Designing a nanobody against an Opitutae CRM domain-containing protein

The target is a CRM domain-containing protein from an Opitutae bacterium: MIPSTGKERRTLKSMAKVRTVDIKIGKKGLTENAIKEIKIVLERDKMIKVAFSQEKIKRAELVKTLEDSLNSTLIELVGKTATFVI

Starting nanobody, numbered sequentially along the chain: QVQLVESGGGLVQAGGSLRLSCAASGFSSDVWRMEWYRQAPGKEREGVANILSSGHGTRYADSVKGRFTISRDNAKNTVYLQMNSLKPEDTAVYYCNVDVVTEDEELEDYWGQGTQVTVSA

Computed backbone of the complex, before any changes:
């Protein structure tokens, strides 16, 4: 997804800030079932907030992997959560 | 501190080419994504292209697909926009936007001042 305007970019960031966590990625990481669930929410809502239990370095790896596999755009990182949009 | 230096704009005839550059410096943290936006007179700023810091995936607005190419030079921490087959409707101020992951693991973005591109018929 490509942001179509700077206004839309700011709007998406604002929506991300108030969205509650949709799914929590546990110690097993990005399982096939977790990815399926994430895709369902993302297709439905065009936005998903994901929480991670992993340490900083591993968490960053998972965020990159998830952004690529979802063909989505990371729009917000806060604490141990990441928000993706399509 | 954080600095974005855009360059490469100018006046060009329709069908011509330009290469824009945006050099990013002063970050103590990782650059996550680099983007180009543009704003034509009387219009809202619109997204043109972006590239992820991992080197995975480039994305383009429909209006520029096949004509514009975004790329980056890791050694210079610089993003480029190669603009080919330029049209008068590409006339705009082009802005660089850079997303950075801070030490506190927050995504923050920074804007450049813009570079003018004018495409004459």
């Amino acid at each position: 997804m490509i942001p179509s305007t700077g206004k839309e970019r700011r709007t998406l960031k604002s929506m991300a800030k108030v969205r509650t966590v949709d799914i929590k990625i546990g110690k097993k990481g990005l399982t096939e079932n977790a990815i399926k669930e994430i895709k369902i929410v993302l297709e439905r809502d065009k936005m998903i907030k994901v929480a991670f239990s992993q340490e900083k370095i591993k968490r960053a790896e998972l965020v990159k992997t998830l952004e690529d596999s979802l063909n989505s755009t990371l729009i917000e990182l806060v604490g141990k959560t990441a928000t993706f949009v399509i | 501190q954080v600095q974005l230096v855009e360059s490469g704009g100018g006046l060009v005839q329709a069908g011509g080419s330009l290469r824009l550059s945006c050099a990013a410096s002063g970050f103590s943290s990782d650059v996550w994504r680099m983007e180009w936006y543009r704003q034509a007179p009387g219009k809202e700023r619109e997204g043109v292209a972006n590239i992820l810091s991992s080197g995975h995936g480039t994305r383009y607005a429909d209006s520029v697909k096949g004509r514009f190419t975004i790329s980056r030079d890791n050694a210079k921490n610089t993003v480029y926009l190669q603009m080919n087959s330029l049209k008068p409707e590409d006339t705009a101020v082009y802005y660089c936007n850079v997303d950075v992951v801070t030490e506190d693991e927050e995504l923050e973005d920074y804007w450049g001042q813009g570079t003018q591109v004018t495409v004459s018929a």

All structures and binding effects described here are computed, not measured.

1. L107V greatly decreases predicted affinity. Binder Leu107, in CDR3, rests against Leu74 and Ile75 on a target strand, and with valine no reliable complex emerges. The patch probably needs leucine's particular reach and shape.

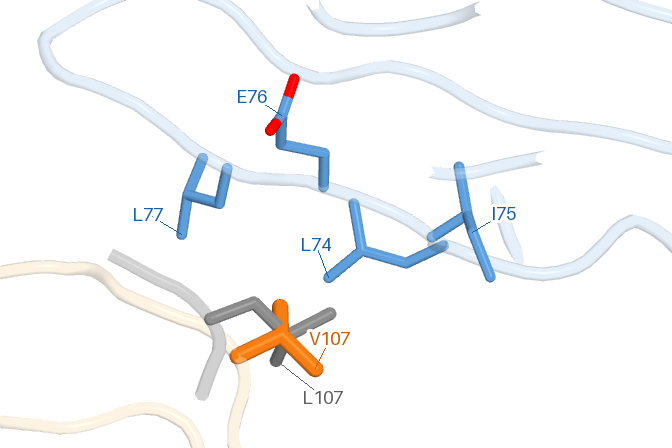
L107V beside target Leu74, Ile75 and Leu77, with the old side chain gray, the new one orange and target residues blue. Each close-up shows one of several predicted models, with close polar atoms joined by dashes; the text follows the consensus of the predictions, so the two can differ.

2. E46L/V48L/N50W/L107Y is inferior by the score. Framework residues Glu46 and Val48 and CDR2 Asn50 originally only graze the target's N-terminal loop, while Leu107 sits on the strand. The candidate has no dependable binding mode; replacing leucine is the natural suspect, though it is not isolated here.

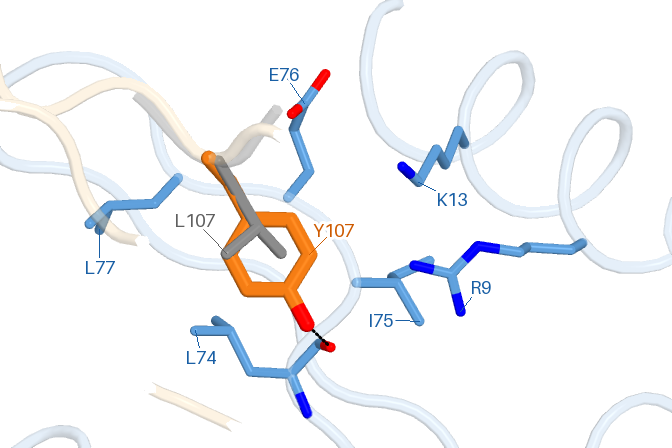
L107Y with target Arg9, Lys13 and the Leu74 to Leu77 stretch.

3. N50S/E105D/E106R/D109E leaves predicted affinity about the same and is not kept. In CDR3, Asp105 preserves the salt bridge to target Arg59, adds one to Lys56 and hydrogen-bonds to Gly79 through the backbone. Binder Glu109 still pairs with target Arg9 and Lys13, and positions 50 and 106 remain marginal. The added contacts bring no net gain.

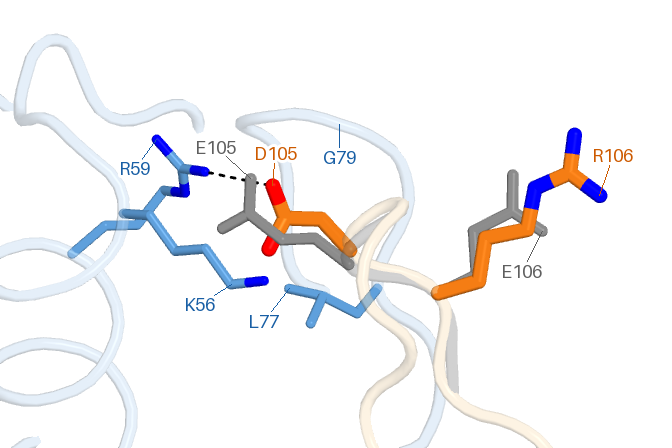
E105D and E106R near target Lys56, Arg59, Leu77 and Gly79.

4. V48F/N50W/D99R/E106Y is expected to reduce affinity. Binder Trp50 gains packing against target Ile2 and Pro3, and Tyr106 against Val78, while Phe48 makes no lasting contact. CDR3 position 99, however, trades its salt bridge with target Arg9 for a like-charge approach. That repulsion may outweigh Arg99's new bonds to target Glu67 and the Leu74 backbone, the latter lost by binder Arg33.

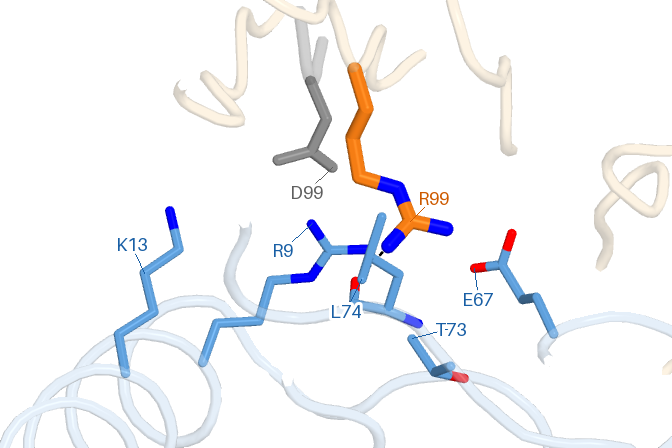
D99R among target Arg9, Glu67, Thr73 and Leu74.

5. G47I/L52T/N97G/D99V is predicted to be harmless but no improvement, so the starting design stays. Framework Ile47 lies against target Ile2 and Ser4, and CDR2 Thr52 adds a hydrogen bond to Asp68. Meanwhile, binder positions 97 and 99 give up their hydrogen bond and salt bridge to target Arg9. Either gains offset losses, or those polar links matter little.

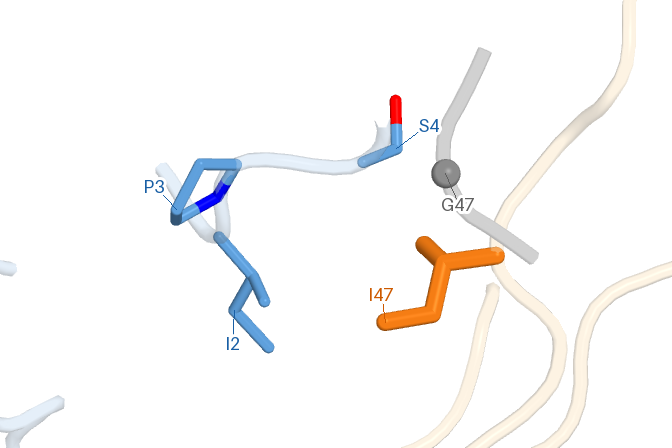
G47I beside target Ile2, Pro3 and Ser4.

6. With N97Q, predicted affinity is essentially unchanged, and the substitution is dropped. The longer CDR3 amide loses the hydrogen bond to target Arg9 and merely brushes it, which suggests that this bond contributes little.

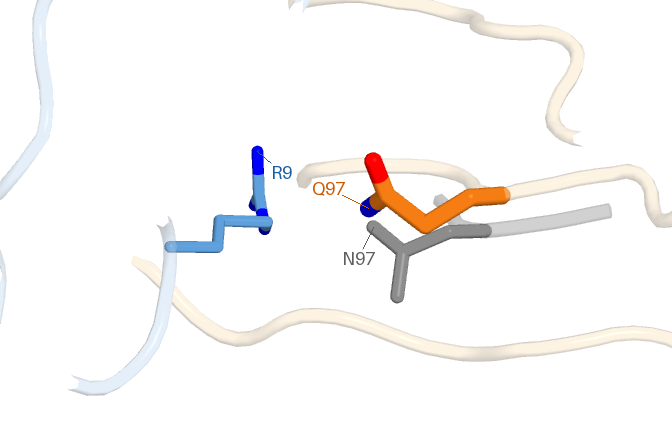
N97Q next to target Arg9.

7. E106R increases predicted affinity and becomes the best design so far. This CDR3 glutamate only skims target Leu77, and arginine does the same to Leu77 and Val78. Elsewhere, binder Glu44 now meets target Thr5, and binder Ser53 hydrogen-bonds to Lys64. The local contacts do not explain the gain, which was not seen when the same substitution came with others in candidate 3.

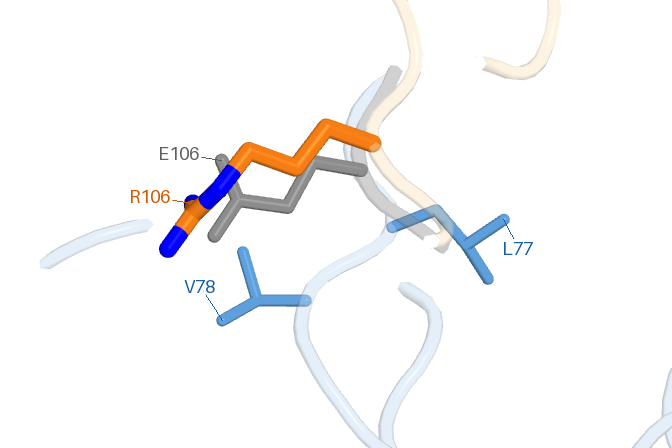
E106R alongside target Leu77 and Val78.

8. G47D/L52K/S53F/R106N scores level with the best design so far and is set aside. Binder Asp47 makes a backbone hydrogen bond to target Ser4, and Lys52 forms salt bridges with the helical Glu67 and Asp68. Against that, binder Phe53 loses the bond to target Lys64, while Asn106 stays peripheral. Good charge matching at position 52 is not enough to lift this combination.

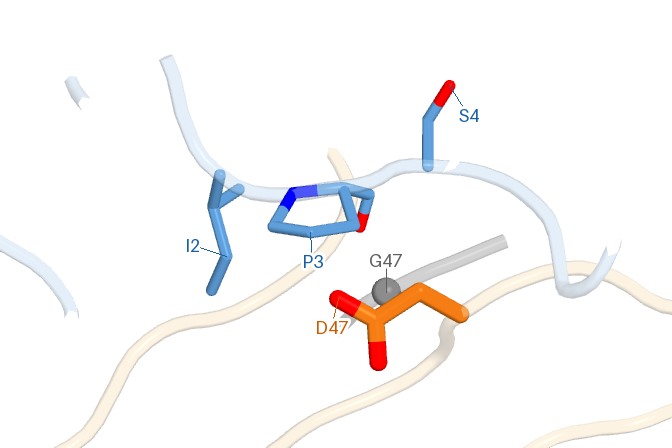
G47D with target Ile2, Pro3 and Ser4.

9. S53A/N97R/D99F/E105D is predicted to be helpful, and all of it is carried forward. Binder Ala53 packs against target Lys64 in place of a hydrogen bond, and Asp105 bridges both Lys56 and Arg59. Binder Phe99 replaces a salt bridge with packing on target Arg9, plausibly because an aromatic ring suits arginine's flat, charged end. The gain comes despite binder Arg97 approaching that same positive charge and binder Glu35 leaving it for Pro3. No single substitution can take the credit.

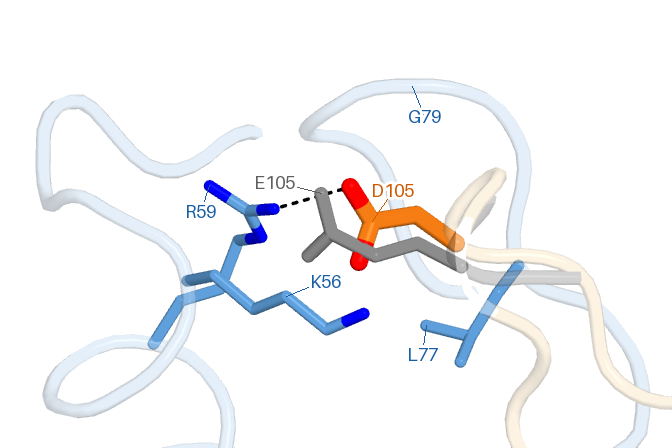
E105D near target Lys56, Arg59 and Gly79.

10. N50M/F99E/R106W/L107I sharply lowers predicted affinity. Beforehand, binder Asn50 lies on target Pro3, Phe99 on Arg9, and Leu107 on Leu74 and Ile75, with Arg106 at the edge. Afterwards, the nanobody cannot be placed with confidence. Isoleucine branches close to the backbone, as valine does, so it may fit the strand poorly, but the other substitutions could share the blame.

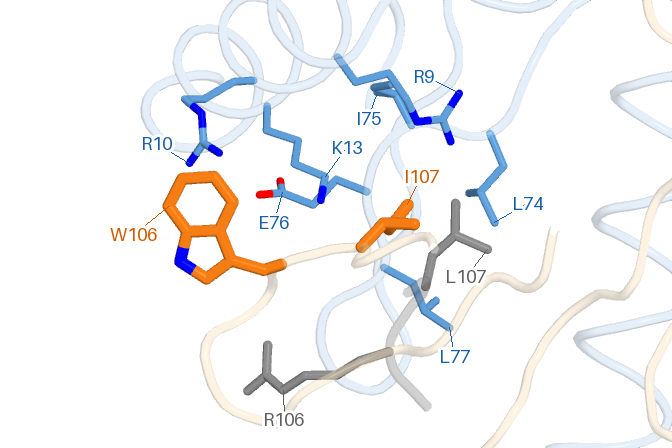
L107I and R106W with target Arg9, Lys13 and Leu74 to Leu77.

11. D30E/L52T is superior by the score and is now the best design so far. In CDR1, Asp30 had no stable partner, whereas the longer Glu30 reaches target Lys64 for a salt bridge. Binder Thr52 gives up leucine's packing on target Glu67, touching it and Asp68 only lightly. The new ion pair is a plausible cause, although the substitutions are not tested separately.

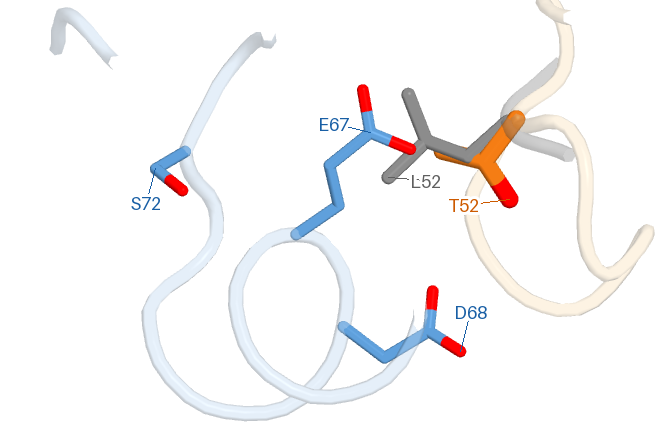
L52T beside target Glu67, Asp68 and Ser72.

12. F99L/L107N is predicted to be very harmful. Binder Leu99 no longer covers target Arg9. Asn107 hydrogen-bonds to the backbone of target Ile75 and Leu77 but abandons the nonpolar packing on Leu74 and Ile75, and binder Trp32 loses its hold on Glu67. Polar bonds to the strand appear to be a poor replacement for the lost packing.

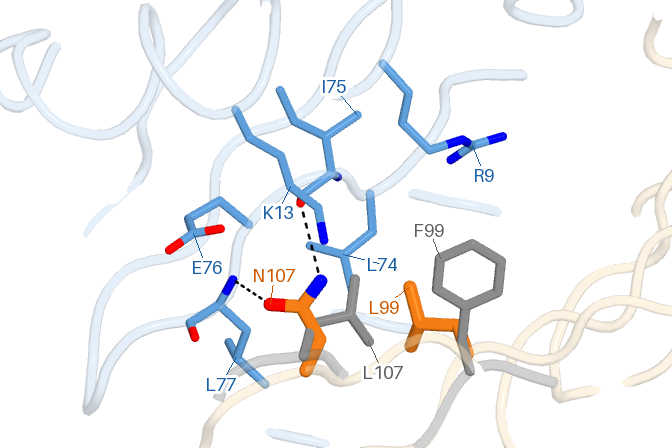
L107N and F99L near target Arg9 and Leu74 to Leu77.

13. Predicted affinity falls steeply with E30D/N50L/A53S/V101I. Binder Asp30 loses the salt bridge to target Lys64, and Leu50 stays on Pro3 but cannot make asparagine's hydrogen bond to the Met1 backbone. Binder Ser53 and Ile101 keep their packing on target Lys64 and Leu77, respectively. The lost polar links may account for some of the drop.

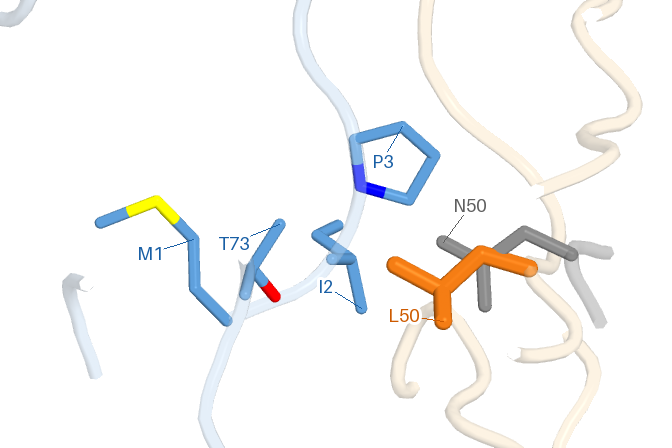
N50L with target Met1, Ile2, Pro3 and Thr73.

14. E30S/N50Q/T52R/A53S is expected to reduce affinity substantially. Binder Arg52 engages target Glu67, Asp68 and Asn71, but Ser30 and Ser53 largely let go of Lys64. Binder Gln50 shifts from target Met1 and Pro3 to Ile2, and Trp32 comes off Ala60. As in candidate 8, a base facing the helix's acidic residues yields no overall benefit, here perhaps because the neighboring contacts loosen.

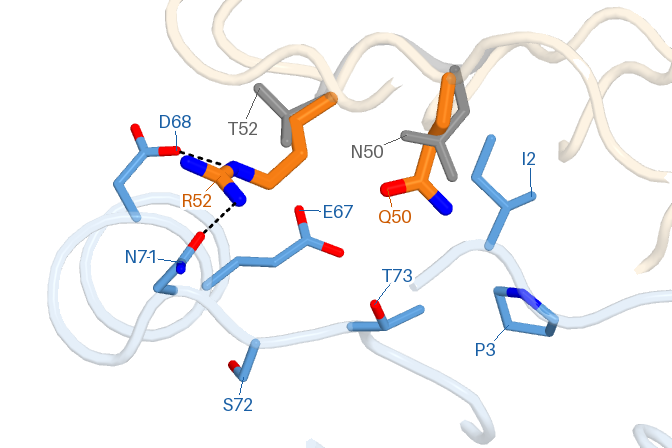
T52R and N50Q with target Ile2, Pro3, Glu67, Asp68 and Asn71.

15. E30D/D105S is far inferior by the score. This time binder Asp30 keeps the salt bridge to target Lys64. Ser105, however, offers only a hydrogen bond to target Arg59 where aspartate paired with both Lys56 and Arg59, and binder Trp32 loses contact with Glu67. Removing the negative charge from that basic patch is a likely cause, though shortening residue 30 may also count.

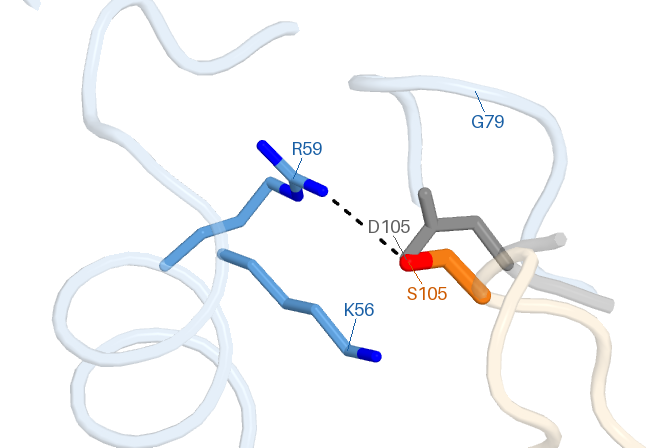
D105S facing target Lys56, Arg59 and Gly79.

16. E30D/G47W/S54G/F99R brings a large decrease in predicted affinity, and the nanobody shifts on the target. Binder Arg99 leaves target Arg9 for Ile2 and the Leu74 backbone, possibly through charge repulsion. Binder Trp47 settles on target Met1 and Asp30 still pairs with Lys64, but CDR2 Gly54 loses serine's hydrogen bond to Asp68, and Trp32 again parts from Glu67.

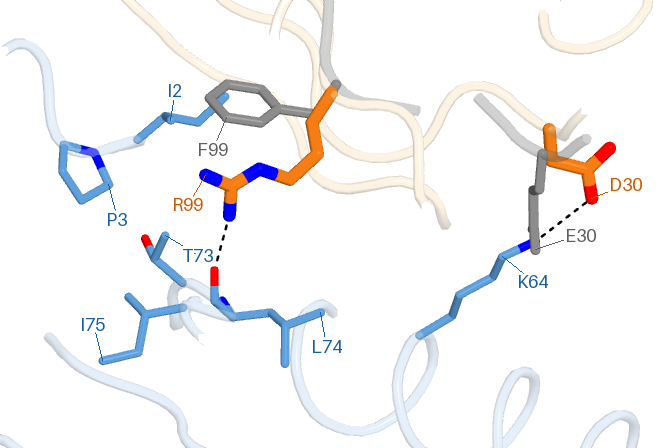
F99R and E30D near target Ile2, Lys64 and Leu74, with the old binder laid onto the new pose.

The best design overall is candidate 11, which carries D30E/L52T/S53A/N97R/D99F/E105D/E106R relative to the start. It has a confidently modelled interface and far higher predicted affinity.

Final sequence: QVQLVESGGGLVQAGGSLRLSCAASGFSSEVWRMEWYRQAPGKEREGVANITASGHGTRYADSVKGRFTISRDNAKNTVYLQMNSLKPEDTAVYYCRVFVVTEDDRLEDYWGQGTQVTVSA

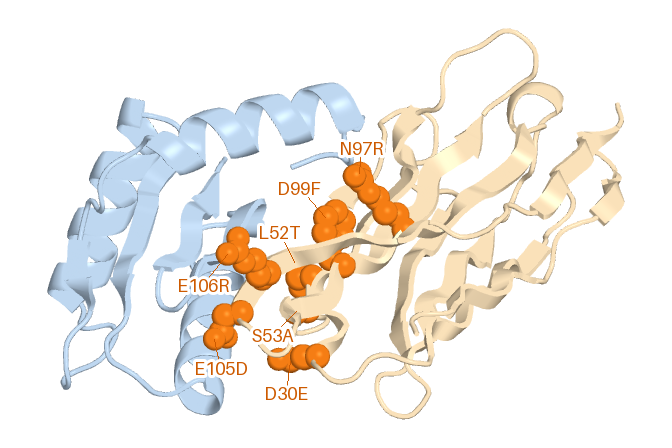
The whole final complex, with the target pale blue, the binder pale orange and side chains that differ from the start as orange spheres.

The predictions favor a nonpolar center flanked by matched charges. Binder Leu107 on target Leu74 and Ile75 has the clearest support, since every candidate replacing it scores worse, and Val101 sits nearby on Leu77. Binder Trp32 lies across the target helix from Ala60 to Glu67, with Arg33 pairing with Glu67; neither is substituted, but Trp32 loses contacts in several of the poorest candidates.

Around this center, the models prefer an acid at binder position 105 for target Lys56 and Arg59, glutamate at 30 for Lys64, and phenylalanine at 99 against Arg9, although this evidence comes from combined substitutions. Arginine at 106 helps on its own for reasons the contacts leave unclear, while positions 52 and 97 tolerate varied side chains.

The changes to avoid, by these predictions, are replacing Leu107, removing the charge at 105, putting arginine at 99, and enlarging Asn50 beside the target's N-terminus. Extra contacts at the rim do not by themselves raise predicted affinity.